Variants of a minibinder against an EfeO-type cupredoxin-like domain-containing protein

Target, an EfeO-type cupredoxin-like domain-containing protein: MAARVTRRAALAAVLALAAGTAWSQSLATYAVVIKNGRIEPARLEVPAGVKIKLTIKNEGPGPAEFENLDLRVEKVLGPGASSFVVIHPLRPGSYKFFDEFHPEHSEMLIVAK

Starting binder: QVKEKPYGGIFFFDNPGQLRLLISWFQEMIRLNRLTEYQIVFLRRFFRYYPRNEDAQELKREFDAYMRRNQ

This is the structural model for those sequences.
Amino acid sequence: MAARVTRRAALAAVLALAAGTAWSQSLATYAVVIKNGRIEPARLEVPAGVKIKLTIKNEGPGPAEFENLDLRVEKVLGPGASSFVVIHPLRPGSYKFFDEFHPEHSEMLIVAK
Amino acid sequence: QVKEKPYGGIFFFDNPGQLRLLISWFQEMIRLNRLTEYQIVFLRRFFRYYPRNEDAQELKREFDAYMRRNQ
């Protein structure tokens, strides 16, 4: 007499591990534009606890400065210049950036969640 | 406030043309007689970081003339 064995398939666990490892390697990158001393976007939400990159374009007409003194971020850009900053992992909270060449214009707020 | 700002002295220009564009823009503001108070403070710091740059030293001569005629 031959005994019959039922086969069972277990496929789900492998996909979850692969997705998790690939995702953790990305550097979150956000675009910032300064035009006539106004920083856009005026409010940016970013993940807390991970390094981020901001690309910065100064559309002019004059020089611009992208600055937060507590974070020790200060980037001076000539007219039409592009640059970037990398910001170390932020604790959850709100962080104000401003342009010292146009102190009376709106600030930019980065919110880390 | 400018007097309360801790300045770390970091001017980052990502390519050689950015410095020339900045200098040219300030030369135009001097020609138009339009320097702001912060721009005057900024330029005084700027010249100290580029003592051997010929374009910056030309701008400094123009800046010094501007300051004399606007006193």

All structures and binding outcomes here are computed predictions, and none comes from an assay.

1. Problem: What would you expect the binder changes p.Leu21Arg and p.Gln39Glu to do to binding strength? Solution: They are predicted to strengthen it. In the binder's first helix, Leu21 only grazes target Pro79, whereas the longer Arg21 lies against it. In the second helix, Glu39 keeps the contact Gln39 had with target Phe101, and binder Phe12 also reaches target Ser83. The added packing may explain the gain, though neither change is tested alone. Both are carried forward.

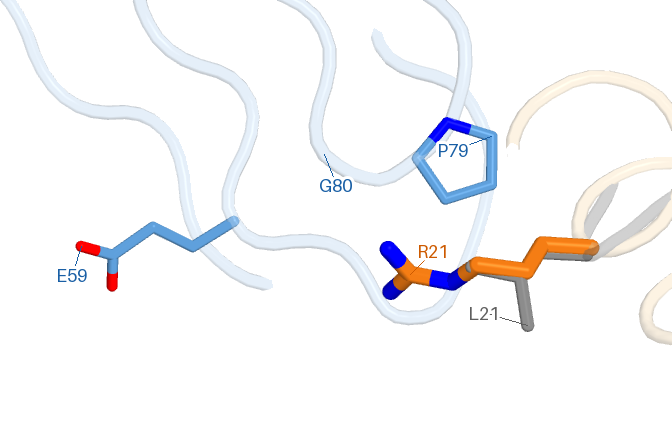
The change p.Leu21Arg near target Glu59, Pro79 and Gly80, with the old side chain gray, the new one orange and target residues blue. Dashes in these pictures mark polar contacts in a single prediction; the text goes by what most predictions agree on, which may be fewer bonds.

2. Problem: In the model, do p.Phe11Val and p.Phe42Asp tighten or loosen the complex, compared with the best design so far? Solution: They loosen it greatly. Phe11, in the binder's opening loop, rested on target Val76, and Phe42, in the second helix, covered target Val76 and Phe101. The variant cannot be placed reliably, so its contacts are unknown. Plausibly, a charged aspartate is costly against this nonpolar patch.

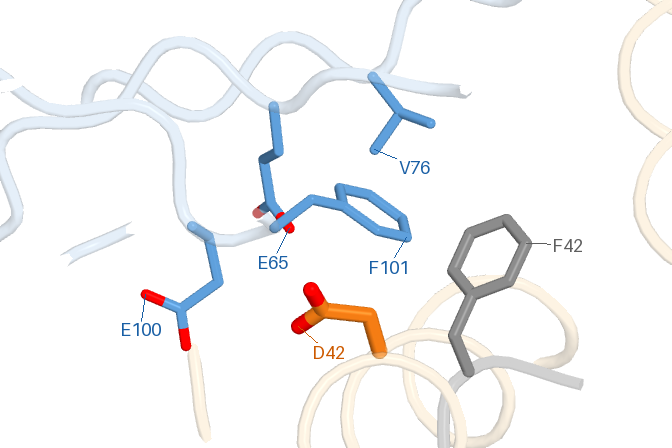
The change p.Phe42Asp with target Glu65, Val76, Glu100 and Phe101.

3. Problem: How do p.Lys3Tyr and p.Phe13Met affect the predicted favourability of binding? Solution: It is essentially unaffected. In the binder's loop, Tyr3 brushes target Glu74 where lysine had no lasting contact, while Met13 gives up the ring's packing on target Gly78. The binder shifts and its Phe12 loses several contacts, perhaps offset by a new hydrogen bond from binder Gln18 to the target Gly78 backbone.

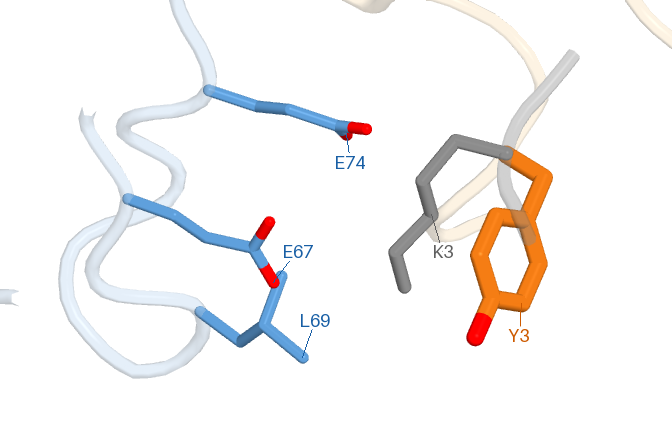
The change p.Lys3Tyr with target Glu67, Leu69 and Glu74.

4. Problem: What should p.Arg21Val and p.Phe26Ile do to binding strength, if anything? Solution: The prediction is weaker binding. In the first helix, Val21 still meets target Pro79, but Ile26 loses the contact phenylalanine made with target Pro63. The binder moves, and its Tyr38 switches hydrogen-bond partner from target Glu65 to Glu104. Aromatic rings stack well on proline, so losing one may contribute.

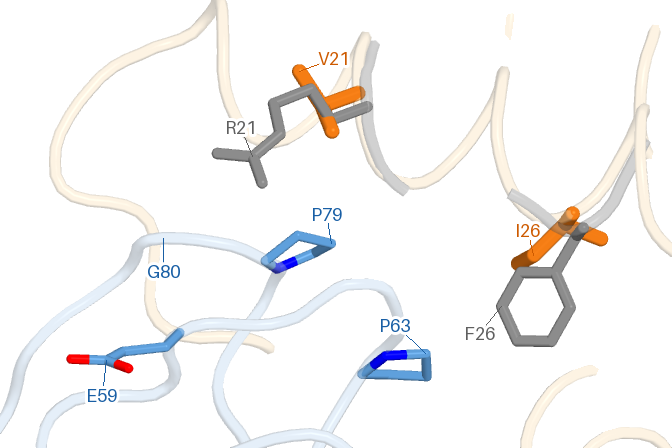
The changes p.Arg21Val and p.Phe26Ile with target Glu59, Pro63, Pro79 and Gly80.

5. Problem: Do p.Phe11His, p.Phe12Leu and p.Gln18His tighten or loosen the modelled complex? Solution: They loosen it. In a shifted pose, His11 trades packing on target Val76 for a backbone hydrogen bond. Leu12 leans on that valine instead of bonding to it, keeps its backbone bond to target Gly78, and leaves target Lys75 and Ser83. His18, in the first helix, preserves glutamine's contacts, so the rearranged loop is a possible cause.

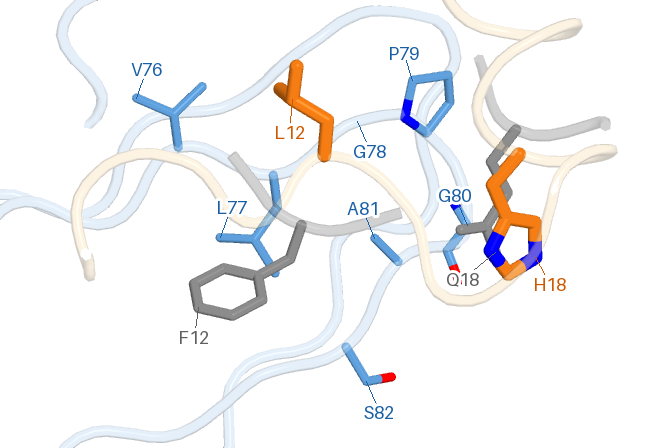
The changes p.Phe12Leu and p.Gln18His with target Val76 through Ser82.

6. Problem: How does the computed favourability of binding respond to p.Lys5Val, p.Phe12Ile and p.Gln18Trp? Solution: It goes down. Loop position 5 has no stable contact before or after. As the binder shifts, Ile12 loses the backbone bonds to target Val76 and Gly78, and Trp18 loses glutamine's bond to the target Gly80 backbone. Both touch the target only lightly, and tryptophan may be too bulky here.

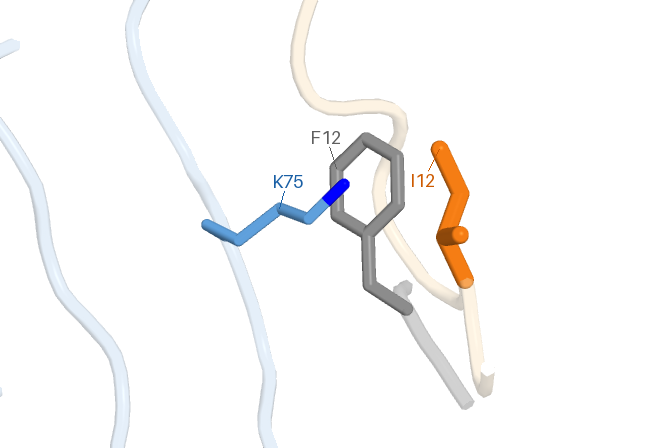
The change p.Phe12Ile with target Lys75.

7. Problem: What effect on binding strength would you expect from p.Phe11Ala and p.Phe12Gln? Solution: Little or none is predicted. Ala11 no longer reaches target Val76, and Gln12 merely skims target Lys75 and Val76. Compensation may come from binder Phe13, which takes over on that valine, and binder Lys5, which forms a salt bridge with target Glu67. Like other ties, this variant is not carried forward.

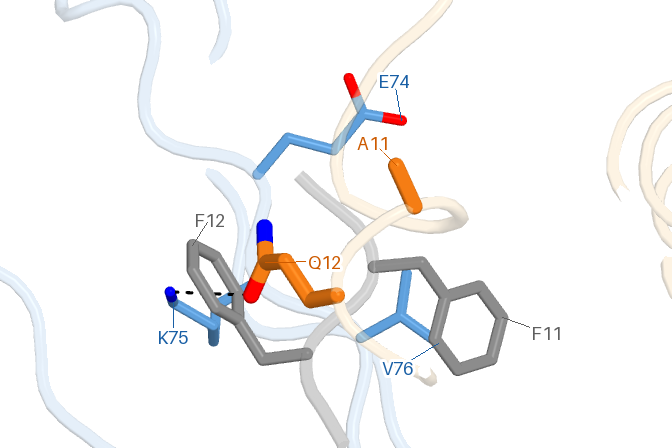
The changes p.Phe11Ala and p.Phe12Gln with target Glu74, Lys75 and Val76.

8. Problem: Is the modelled complex tighter or looser with p.Gln18Asp and p.Tyr38Phe? Solution: Neither; it is about the same. The pose shifts, and Asp18 keeps target Ala81 but loses Gly80. In the second helix, Phe38 lacks the hydroxyl that bonded to target Glu65, yet still sits against target Glu100 and Phe101. This suggests that the hydrogen bond is dispensable when the packing survives.

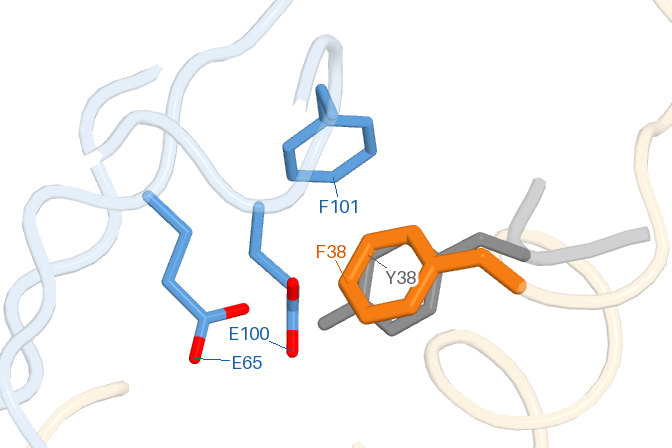
The change p.Tyr38Phe with target Glu65, Glu100 and Phe101.

9. Problem: How is the predicted favourability of binding affected by p.Asp14Arg and p.Tyr38His? Solution: It falls. In the loop, Arg14 loses aspartate's hydrogen bond to the target Ser82 backbone and just brushes target Phe84. His38 leaves target Glu65, Glu100 and Phe101 for Pro103 as the binder moves. Disturbing both regions apparently outweighs a new salt bridge from binder Arg45 to target Glu74.

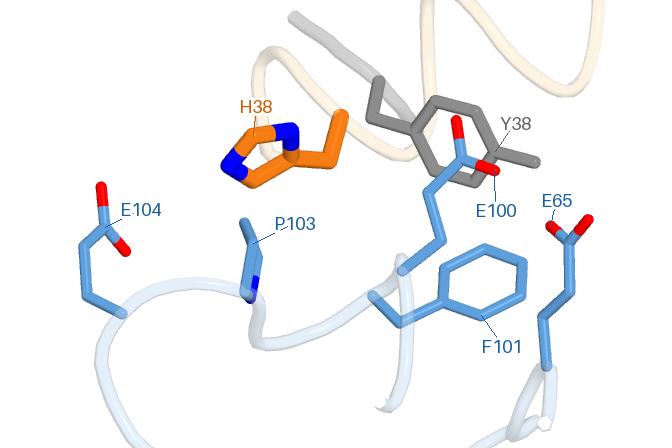
The change p.Tyr38His with target Glu65, Glu100, Phe101, Pro103 and Glu104.

10. Problem: What might p.Asp14Ser and p.Tyr38Leu do to binding strength? Solution: They are expected to weaken it. Ser14 loses hold of target Ser82, and Leu38 keeps target Phe101 but exchanges Glu65 and Glu100 for Pro103. The displaced binder gains contacts through its Trp25 and Arg45 while losing several through Phe12. Either change could be responsible.

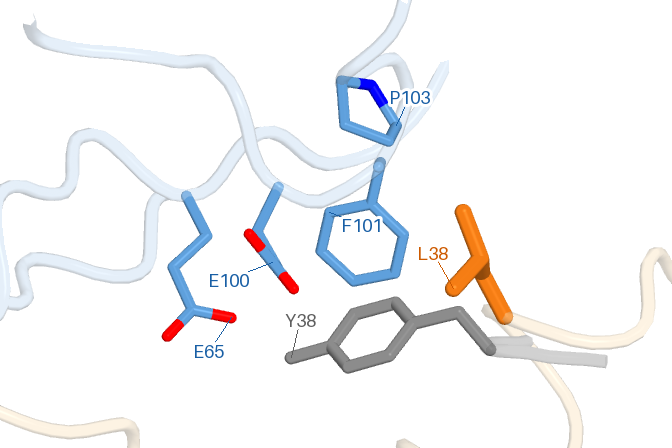
The change p.Tyr38Leu with target Glu65, Glu100, Phe101 and Pro103.

11. Problem: In the model, do p.Phe11Ile and p.Phe12Pro tighten or loosen the complex? Solution: Neither, to any clear degree. Ile11 only grazes target Val76. Pro12, which has no backbone amide hydrogen to donate, loses the bonds to target Val76 and Gly78 and lightly touches target Ala81 and Ser82 in a shifted pose. The contacts do not explain why this costs so little.

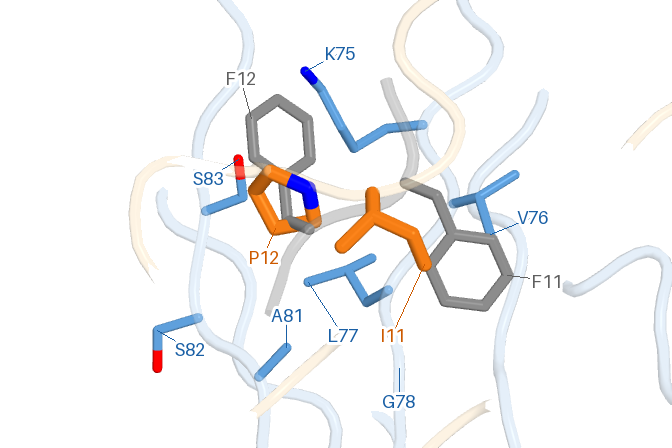
The changes p.Phe11Ile and p.Phe12Pro with target Lys75 through Gly78 and Ala81 through Ser83.

12. Problem: What happens to the computed favourability of binding with p.Gln18Leu and p.Tyr38Asn? Solution: It drops sharply. No dependable pose emerges, so the reasons are inferred. Leucine cannot make glutamine's side-chain bond to target Gly80, and a small, polar asparagine probably cannot replace the tyrosine ring against target Glu100 and Phe101.

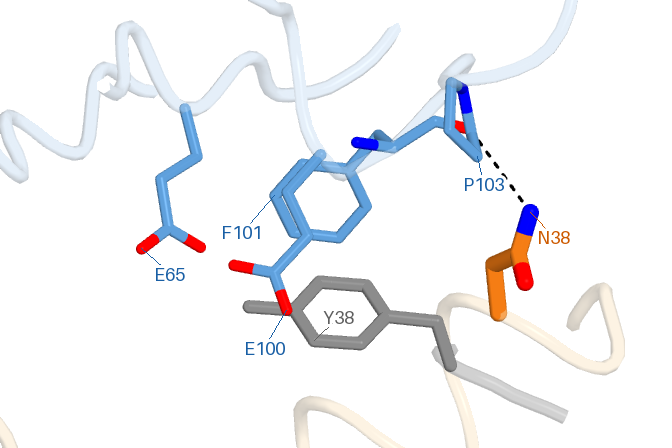
The change p.Tyr38Asn with target Glu65, Glu100, Phe101 and Pro103.

13. Problem: How would you expect p.Phe12Gln, p.Leu22Ser and p.Glu39Ala to alter binding strength? Solution: They weaken predicted binding. Gln12 retains both backbone bonds and lies against target Leu77 and Ser83. In the first helix, Leu22 packed against target Pro63 and Pro79, but Ser22 hardly reaches target Gly78 and Pro79. Ala39 similarly withdraws from target Phe101. Lost packing at these two shortened side chains seems the likeliest cause.

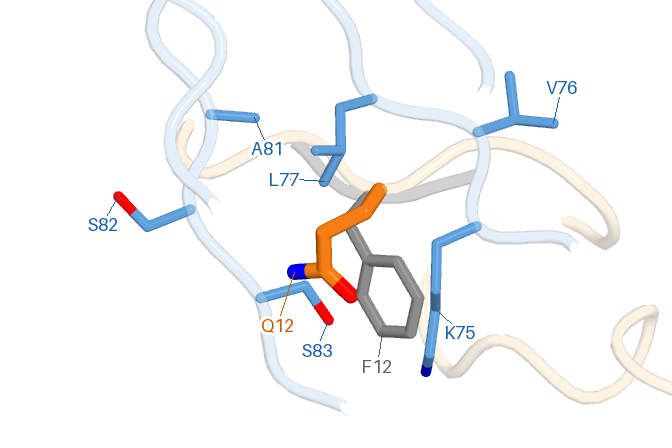
The change p.Phe12Gln with target Lys75 through Leu77 and Ala81 through Ser83.

14. Problem: Do p.Gln1Phe, p.Asp14Glu and p.Gln18Met tighten or loosen the modelled complex? Solution: They loosen it. Binder position 1 makes no lasting contact either way. The longer Glu14 bonds to target Ser83 instead of the Ser82 backbone, and Met18 keeps target Ala81 but loses the bond to Gly80. These altered polar contacts may drive the accompanying shift, which strips several contacts from binder Phe12.

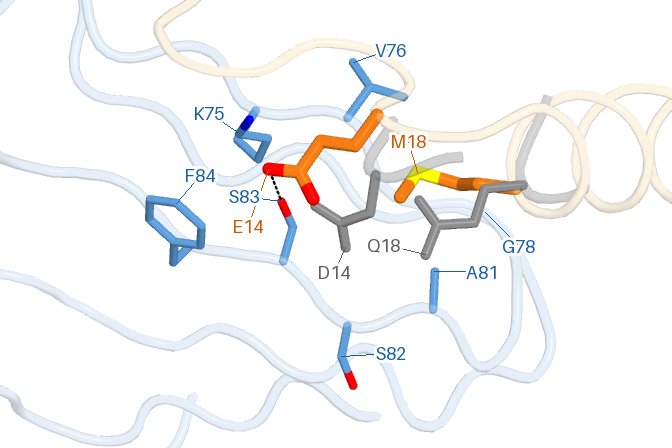
The changes p.Asp14Glu and p.Gln18Met with target Lys75, Val76, Gly78 and Ala81 through Phe84.

15. Problem: How do p.Lys5Asn and p.Arg21Tyr affect the predicted favourability of binding? Solution: It stays about level. Asn5, like the lysine it replaces, has no steady partner, and Tyr21 rests on target Pro79 as arginine did. Binder position 21 therefore seems to need packing surface more than positive charge.

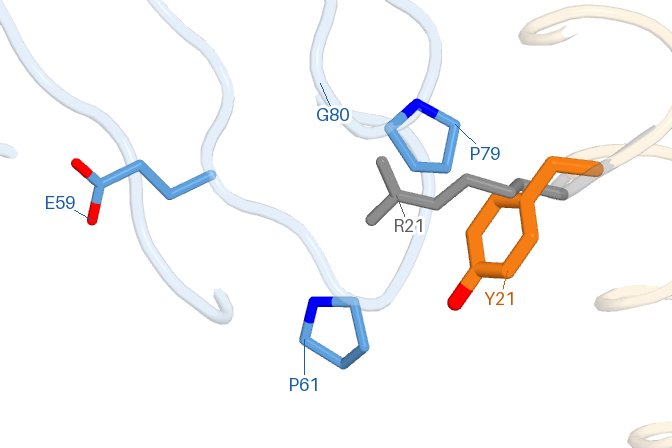
The change p.Arg21Tyr with target Glu59, Pro61, Pro79 and Gly80.

16. Problem: What, if anything, should p.Lys5Arg and p.Phe12Gln do to binding strength? Solution: Next to nothing is predicted. Arg5 finds no stable partner, and Gln12 holds none of phenylalanine's packing or backbone bonds steadily. The contacts leave this tolerance unexplained, although it agrees with variants 7 and 11.

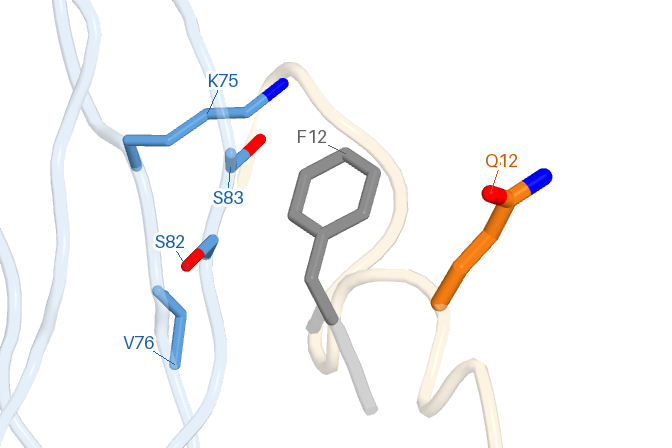
The change p.Phe12Gln with target Lys75, Val76, Ser82 and Ser83.

17. Problem: Is the modelled complex tighter or looser with p.Ile10Val, p.Tyr38Ile and p.Phe42Met? Solution: It is tighter. In the loop, Val10 still brushes target Val76 but no longer Glu74. Ile38 loses the bond to target Glu65 while staying against Glu100 and Phe101, and Met42 covers target Val76 and Phe101 as phenylalanine did. Binder Phe11 now also reaches target Pro63 and Phe101, so the smaller side chains may let this nonpolar cluster settle more closely. All three changes join the best design so far.

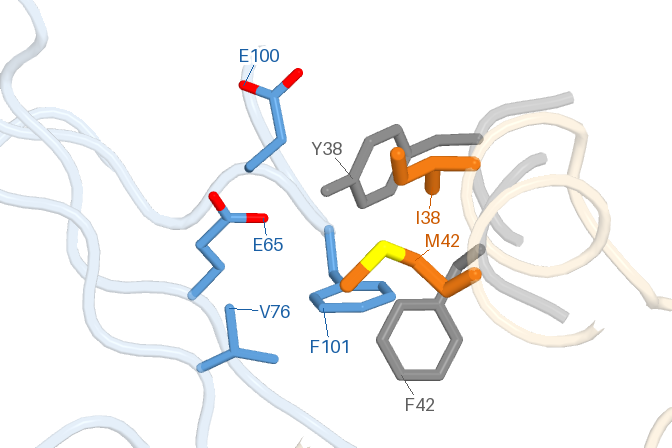
The changes p.Tyr38Ile and p.Phe42Met with target Glu65, Val76, Glu100 and Phe101.

18. Problem: How does the computed favourability of binding respond to p.Phe12Glu and p.Ile38Tyr? Solution: It goes up. Glu12 keeps both backbone bonds and the packing on target Leu77, and its carboxylate adds a salt bridge to target Lys75 and a hydrogen bond to target Ser83. The restored Tyr38 regains its bond to target Glu65. These well-matched polar contacts probably account for the gain, though their shares cannot be separated. Both changes are kept.

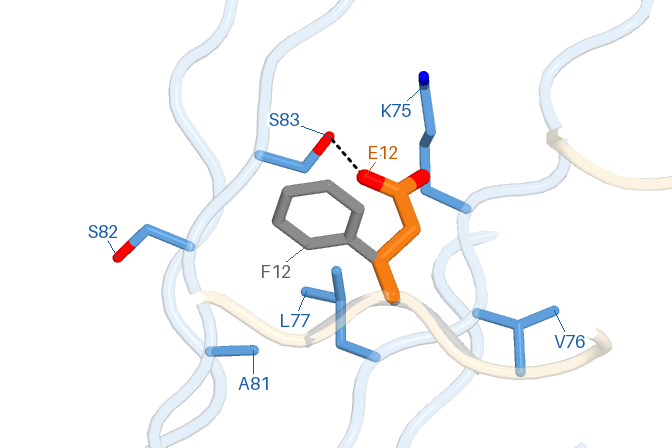
The change p.Phe12Glu with target Lys75 through Leu77 and Ala81 through Ser83.

Variant 18 is the best overall and is predicted to bind far better than the starting binder, with a confidently modelled interface. It carries p.Ile10Val, p.Phe12Glu, p.Leu21Arg, p.Gln39Glu and p.Phe42Met.

Its sequence: QVKEKPYGGVFEFDNPGQLRRLISWFQEMIRLNRLTEYEIVMLRRFFRYYPRNEDAQELKREFDAYMRRNQ

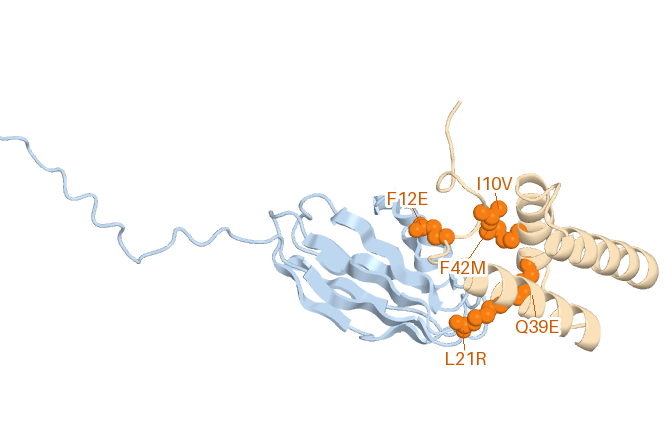
The whole final complex, with the target pale blue, the binder pale orange and side chains that differ from the start as orange spheres.

Because every variant combines changes, preferences at single positions are inferences. The predictions favour nonpolar cover for target Pro63, Val76 and Phe101, supplied by binder Phe11 and Met42, with Glu39 also resting on target Phe101. Binder position 38 does best with a side chain that packs on both target Glu100 and Phe101: tyrosine, phenylalanine and isoleucine all can, and tyrosine also bonds to target Glu65. In the first helix, large side chains such as Arg21, Leu22 and Trp25 suit the surface formed by target Pro61, Pro63 and Pro79.

Along target Lys75 through Ser83, the predictions favour polar partners. Binder position 12 tolerates several residues, but glutamate combines backbone pairing with a charge that complements target Lys75. Binder Asp14 and Gln18 bond to the target backbone, while the salt bridges from binder Lys5 to target Glu65 and Glu74, present in the final design, come and go across the series. The choices to avoid are those seen in variants with weaker predicted binding, above all aspartate at binder position 42 and asparagine at 38. Histidine or leucine at 38, bulky or nonpolar replacements for Gln18, replacing Asp14, and shrinking Leu22 or Phe26 also look unfavourable.